Designing a minibinder against CheW

The target is chemotaxis protein CheW from Tribonema minus.

Target sequence: MTSESGPAEGDEYVNPEKVAITLPDVTEFVLQSVSSGLKEPGFLADADPQDAKFPLLGVVRGPWWRPFVVATVTNEFIEPPISKRVVFLVDTTVPVTYLSTAILDALGFGRTPRSLEVNVHGIRVPACRSAAGFADANVLGTIFFRRSKLTLVVNFATIRVEAQLQAPNA

Starting binder: MKEIDLKAASGADVTVTVKDPYDDGFRSLRVEVDGRRLGISSPAPEIEALAANAEEAAASGLPVEENPNLSPLSLFLRR

Here is the predicted structure of the unmutated complex.
């Protein structure tokens, strides 16, 4: 059956690019503290694709006690591929991944449409450029976790974050 | 998976590949021109609309323009 017009905008479907978020507490200082806490190289460090191992490791940081992980992001569409270690806010309130302009440039994406396919830790996901409210932050949304089937644990007592590939509970 | 073959105004071959949808409502589309590639991922209806535009362009036999005002596909092929 052919739908007359498909879902009306705003009634049954929310465009992921229009979901507004603001992250005033996620500063460059907070992002650097995540890298330090995990003993990762700094921002824009080169990555080996073999560094994309599970579990994903992370920490809780910043004045709002947010969960962060570090993952390898790869642009598969250039030769040779470019990979970088990226600090992500884990955000279960959004579906797509967001990447800052600095990360997109470092990965060699250049002029890009708003809705990209990127490889995060071996998982292909939809990604958007981070918006003005969080321009320097990178955000890892629910599609990544759904496709990778990771179990995410945020331990606020130890301030550690871990996402591991587990056997399905169902 | 669907493959759509087009020509750019320059005469270069353009290949548009529409991947099967994911079970999360998203779909991917890949464009290749002269060995340059780009992947696009959006909600499936948006990708299906882009694919339909590419199919219409292919059926018309006219070269695709690299002008963002003329075709969504042109936006994805910017250099």
């Amino acid at each position: 059956m052919t739908s007359e017009s498909g879902p009306a905008e705003g009634d049954e479907y929310v465009n992921p690019e229009k979901v507004a978020i603001t992250l005033p507490d996620v500063t460059e200082f907070v992002l650097q503290s995540v890298s330090s806490g995990l003993k990762e190289p700094g921002f824009l460090a080169d990555a080996d694709p073999q560094d994309a191992k599970f579990p994903l490791l992370g920490v809780v940081r910043g004045p709002w006690w947010r969960p962060f992980v570090v993952a390898t992001v790869t642009n598969e569409f250039i030769e040779p591929p470019i990979s970088k270690r990226v600090v992500f806010l884990v955000d279960t309130t959004v579906p797509v991944t967001y990447l800052s302009t600095a990360i997109l440039d470092a990965l060699g994406f250049g002029r890009t449409p708003r809705s990209l396919e990127v490889n995060v830790h071996g998982i292909r996901v939809p990604a958007c450029r981070s918006a003005a409210g969080f321009a320097d932050a990178n955000v890892l949304g629910t599609i990544f976790f759904r496709r990778s089937k990771l179990t995410l644990v945020v331990n606020f007592a130890t301030i550690r974050v871990e996402a591991q590939l587990q056997a399905p509970n169902a | 998976m669907k493959e759509i073959d087009l020509k750019a105004a320059s005469g270069a071959d353009v290949t548009v590949t529409v991947k099967d949808p994911y079970d999360d409502g998203f779909r991917s589309l890949r464009v290749e021109v002269d060995g340059r590639r780009l992947g696009i991922s959006s909600p499936a209806p948006e990708i299906e609309a882009l694919a339909a535009n590419a199919e219409e362009a292919a059926a018309s036999g006219l070269p695709v323009e690299e002008n963002p005002n003329l075709s969504p596909l042109s936006l994805f092929l910017r250099r």

All structures and binding effects described here are computed predictions, not measurements.

Trial 1. D24A/F26Y/R37M alters three binder contacts. D24 forms a salt bridge with target R147, F26 rests against target V96, P126 and I143, and R37 touches target F77 and hydrogen-bonds to the E76 backbone. The variant scores far below the starting design, which remains the reference. No reliable binding position emerges, and the swaps' separate effects are unknown.

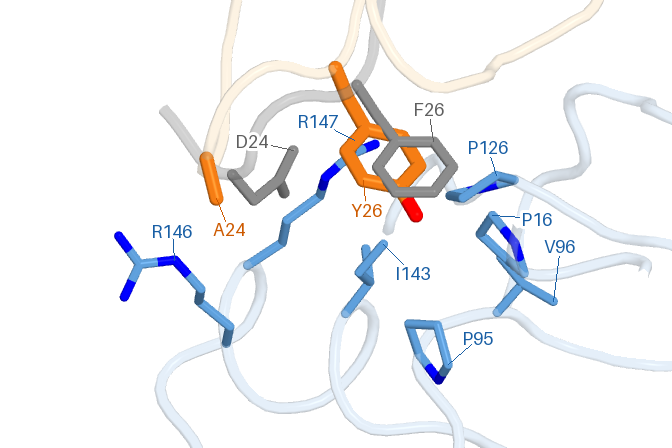
F26Y/D24A laid onto the reference pose near target V96, P126, I143 and R147, with old side chains gray, new ones orange and target residues blue. Throughout, dashed lines are the polar contacts of just the one model drawn; the discussion ignores those that don't recur across predictions.

Trial 2. R30Y replaces a third-strand arginine that lies against target F77, near the positive R124. It scores far above the reference and takes its place. Tyrosine keeps the F77 contact and adds packing and a hydrogen bond with target E117. Relief of charge repulsion probably helps too, as binder K19 also leaves R124's vicinity, although binder S42 loses its hydrogen bond to target S115.

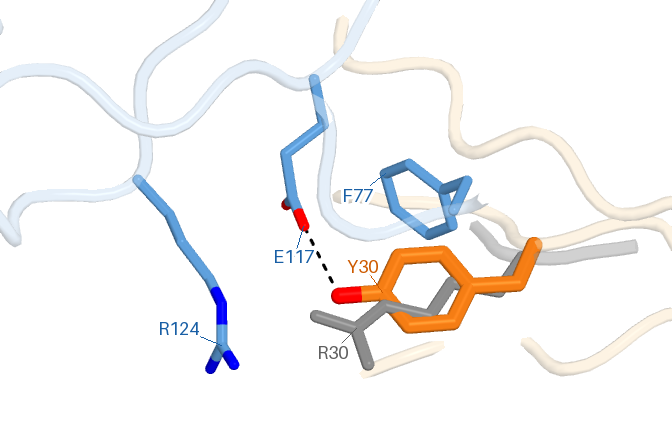
R30Y with target F77, E117 and R124.

Trial 3. Y30W/S41F/E46R changes that tyrosine, the fourth-strand S41 beside target E117 and P126, and the helical E46, which pairs with target R114. The score falls far below the reference, with no dependable pose. Larger rings may crowd the interface, and the reversed charge may repel R114.

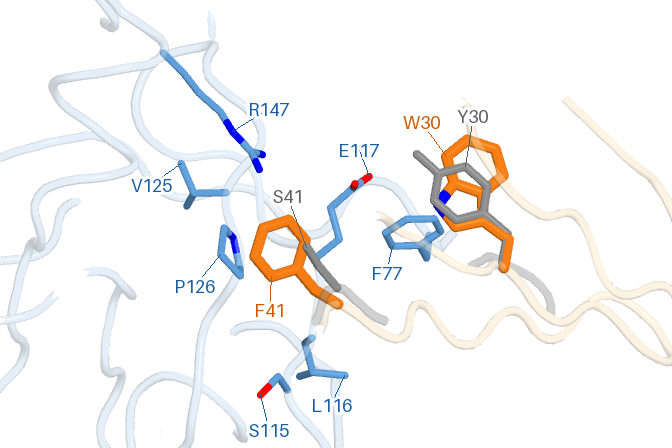
S41F/Y30W laid onto the reference pose near target F77, E117 and P126.

Trial 4. Y30I puts a branched aliphatic side chain where tyrosine meets target F77 and E117. This scores below the reference. Isoleucine retains only F77, so losing E117 is the likely cost. Binder K19 gains a salt bridge to E117 but again approaches target R124.

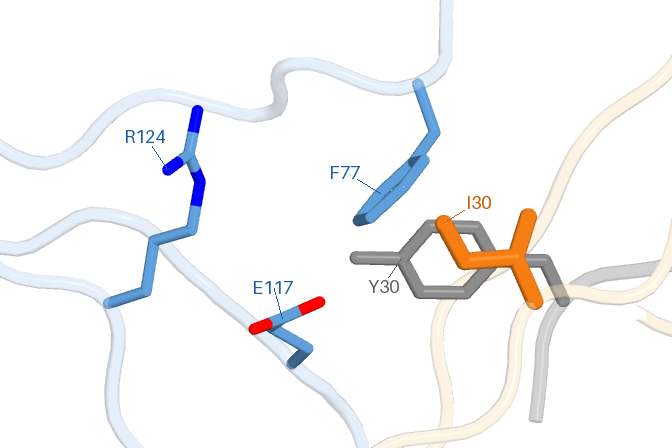
Y30I with target F77, E117 and R124.

Trial 5. Y30F/E46K/L50M removes the hydroxyl bonded to target E117, reverses the charge facing target R114, and changes a helical leucine with no lasting target contact. The result is far below the reference, and the binder finds no convincing placement. Either lost polar interaction could contribute.

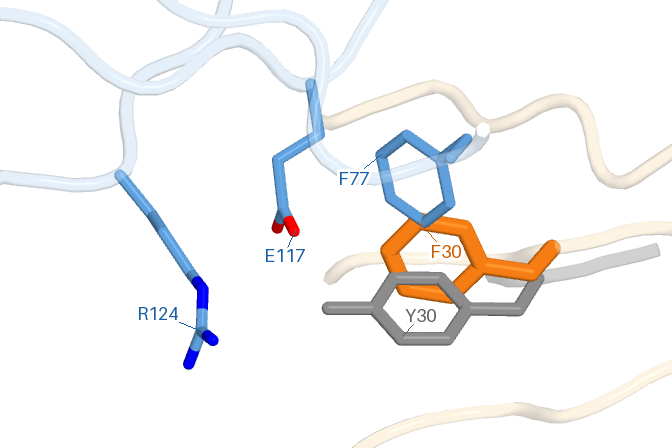
Y30F laid onto the reference pose near target F77, E117 and R124.

Trial 6. D24W exchanges the loop aspartate paired with target R147 for a large aromatic residue. It scores far below the reference and yields no trustworthy complex. This single swap suggests that the position needs its negative charge, its small size, or both.

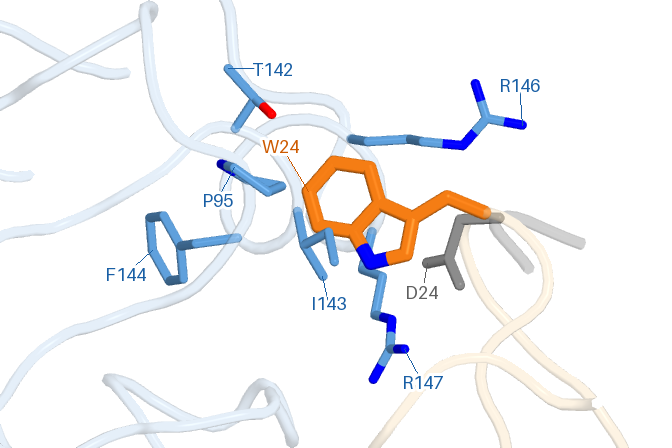
D24W laid onto the reference pose near target I143, R146 and R147.

Trial 7. G39Y adds a side chain to the fourth strand, where glycine makes a backbone-to-backbone hydrogen bond with target E117. The variant lands far below the reference, without a settled pose. The two backbones probably approach too closely to accommodate a ring.

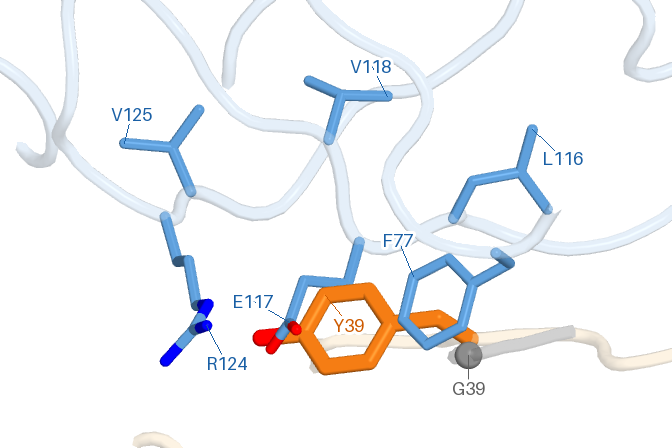
G39Y laid onto the reference pose near target L116, E117 and V118.

Trial 8. D23W replaces a loop aspartate that holds target R146 through a salt bridge and a backbone hydrogen bond. Its score is far below the reference, and its placement is uncertain. Tryptophan cannot supply the charge pairing, and its bulk may also disturb the loop.

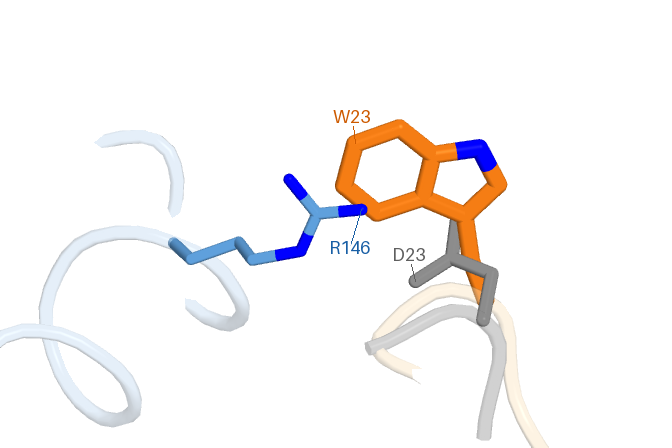
D23W laid onto the reference pose beside target R146.

Trial 9. D24A/F26Y/L38I repeats two swaps at residues facing target R147 and the V96/P126/I143 patch, and reshapes the leucine against target F109 and L116. Together they score far below the reference, with no credible pose. The pair shared with trial 1 is suspect, but the effect of L38I cannot be separated.

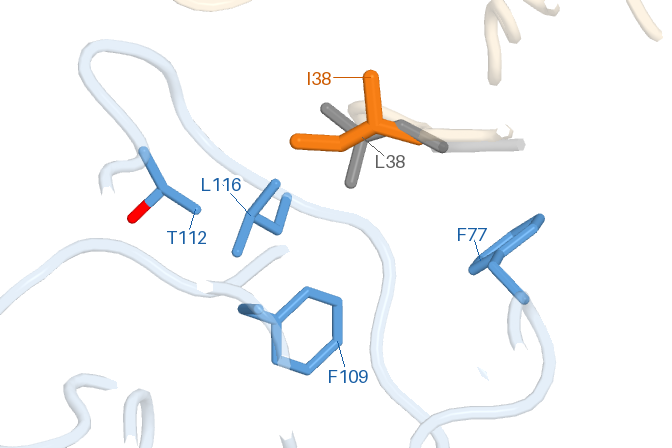
L38I laid onto the reference pose near target F77, F109 and L116.

Trial 10. Y30F, on its own, removes only the hydroxyl from the ring that contacts target F77 and E117. It scores far below the reference. Phenylalanine still touches both residues, which points to the lost E117 hydrogen bond as the cause. Isoleucine also lacks that bond, and perhaps suffers less because binder K19 pairs with E117 instead.

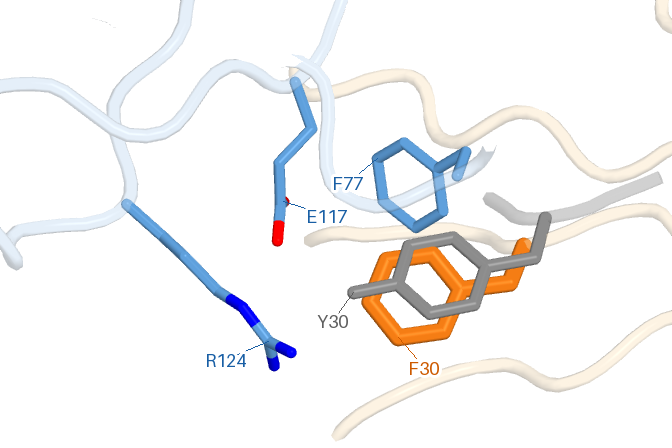
Y30F with target F77, E117 and R124.

Trial 11. F26Y/E46A/L77S adds a hydroxyl at the target's V96/P126/I143 patch, removes the salt bridge to target R114, and changes a second-helix leucine without persistent contacts. The combination scores far below the reference. The binder shifts, leaving Y26 against R114 and neither A46 nor S77 steadily engaged. A hydroxyl may suit the nonpolar patch poorly, though the other swaps could also drive the movement.

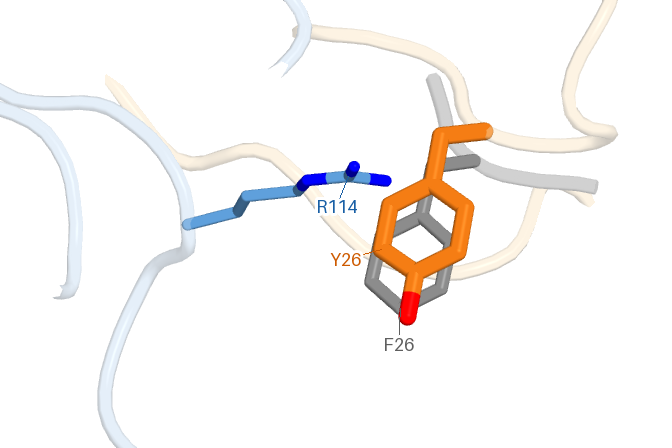
F26Y beside target R114, with the old binder laid onto the new pose.

Trial 12. R37Q/L38W/S42A changes three fourth-strand residues: R37 lies on target F77, L38 meets target F109 and L116, and S42 grazes target S115. This variant comes in far below the reference and has no well-defined pose. Tryptophan may be too large for the leucine's space, but it is not tested alone.

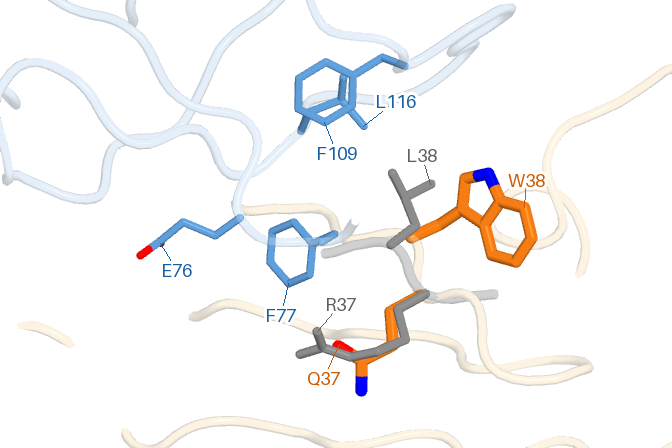
L38W/R37Q laid onto the reference pose near target E76, F77, F109 and L116.

Trial 13. D20E/S41A/R79Q trims the serine beside target E117 and P126 and changes two loop residues that make no sustained contact. It scores above the reference and becomes the new one. A41 keeps both contacts, Q79 leans on target R111 and hydrogen-bonds to its backbone, and E20 stays unengaged, while binder L38 loses target L116. Alanine may suit the proline surface, and neutral glutamine may approach R111 more easily than arginine, but no swap can take sole credit.

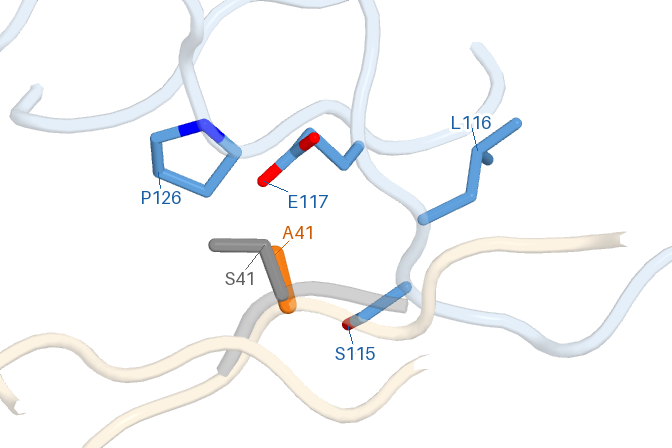
S41A with target S115, L116, E117 and P126.

Trial 14. R37K/I40Y/L75I alters an arginine that now engages target F77, E79 and the E76 backbone, along with I40 on target P113 and the helical L75 on target T112 and P113. The score drops below the reference. In a shifted pose, K37 keeps only F77, Y40 still meets P113, and I75 has no stable contact. Lysine may be unable to reproduce arginine's spread of polar bonds, and the lost helix packing may add to the cost.

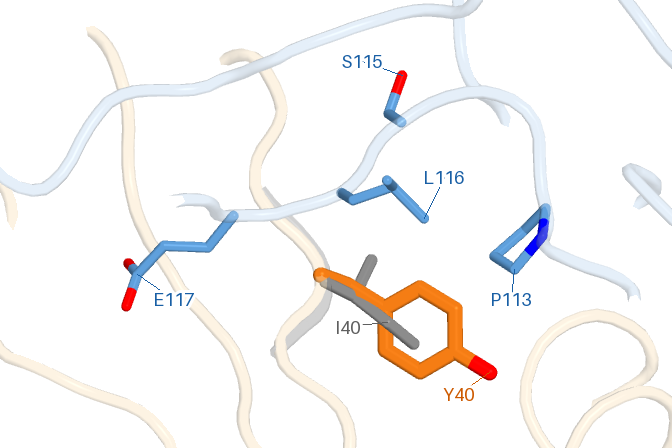
I40Y near target P113, S115 and L116, with the old binder laid onto the new pose.

Trial 15. R37Y/G39V/A41M replaces the arginine at target E76, F77 and E79 and enlarges two small residues beside target E117. It scores far below the reference, and no clear binding mode is found. Crowding along the strand would fit trials 3 and 7, although losing the arginine could also explain it.

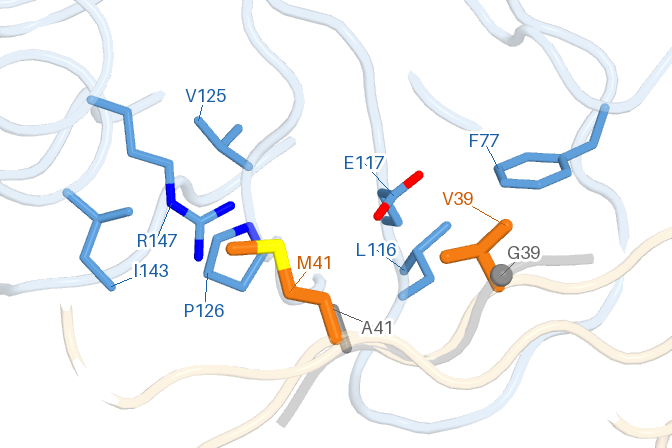
A41M/G39V laid onto the reference pose near target L116, E117 and P126.

Trial 16. D23N/L38V/R78I neutralizes the partner of target R146, shortens the leucine on target F109 and P113, and replaces a helical arginine that brushes target R111. The outcome is far below the reference. N23 only skims R146, V38 just reaches target F77, and I78 makes no consistent contact. Binder R37 and Q79 lose their hydrogen bonds to the target backbone, and L75 leaves target T112. Lost charge and reach plausibly loosen the wider interface.

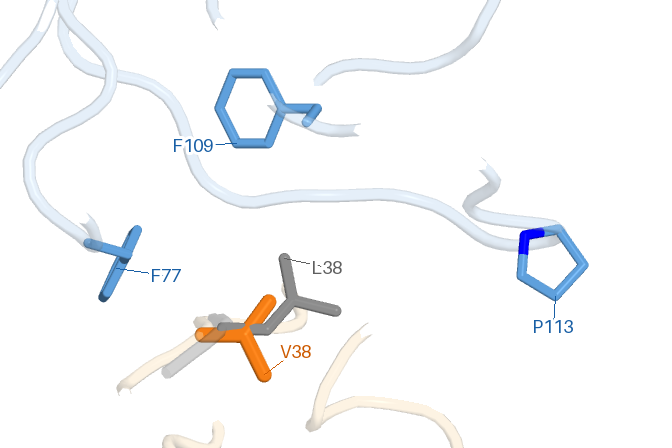
L38V with target F77, F109 and P113.

Trial 17. R37S/L38F/E46P shortens the arginine at target E76, F77 and E79, puts a ring against target F109 and P113, and introduces proline at a helix position now without steady contact. The variant scores far below the reference and cannot be placed reliably. Lost polar bonds, crowding and helix distortion are all possible causes.

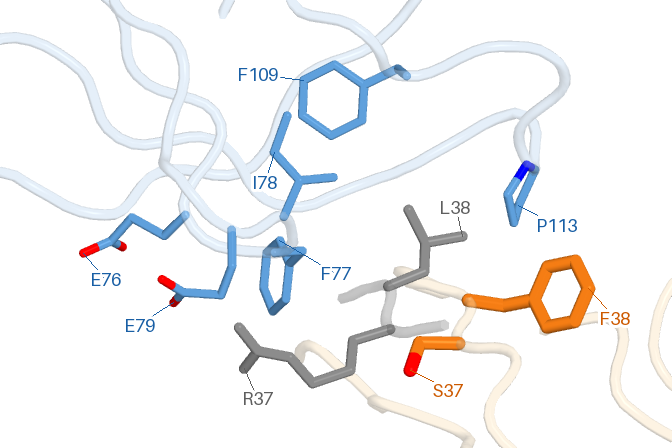
L38F/R37S laid onto the reference pose near target E76, F77, E79, F109 and P113.

The best design is that of trial 13, carrying D20E/R30Y/S41A/R79Q. It scores far above the start, and its interface is predicted with confidence.

Final binder: MKEIDLKAASGADVTVTVKEPYDDGFRSLYVEVDGRRLGIASPAPEIEALAANAEEAAASGLPVEENPNLSPLSLFLRQ

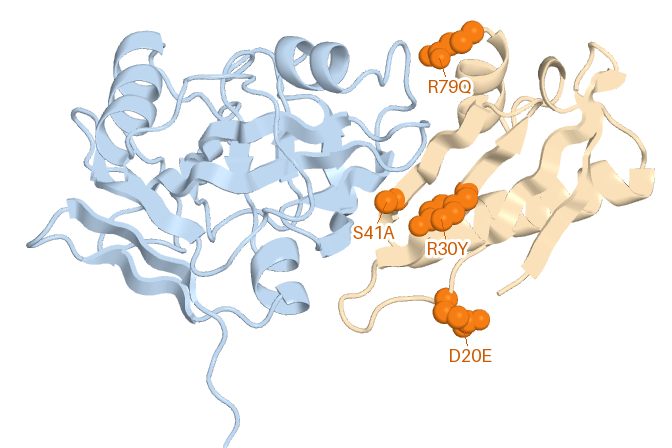
The final complex, with the target pale blue, the binder pale orange and side chains that differ from the start shown as orange spheres.

The predictions favor tyrosine at binder position 30, with its ring on target F77 and its hydroxyl bonded to E117. They also favor aspartates at 23 and 24, opposite target R146 and R147, and glycine at 39, where the backbones meet. Single swaps support each of these choices.

Evidence from combined swaps is less direct. It favors phenylalanine at binder position 26 for the target's V96/P126/I143 patch, arginine at 37 for E76, F77 and E79, and leucine at 38 for F109 and P113. I40 and L75 add nonpolar packing around target P113, a small residue suits 41, and glutamine at 79 reaches target R111. Binder Y22 and S28, never varied, contact target R147 and E117 respectively.

For predicted binding, avoid bulk at binder positions 39 and 41, loss of the acidic loop's charges, and removal of the Y30 hydroxyl or a return to arginine near target R124.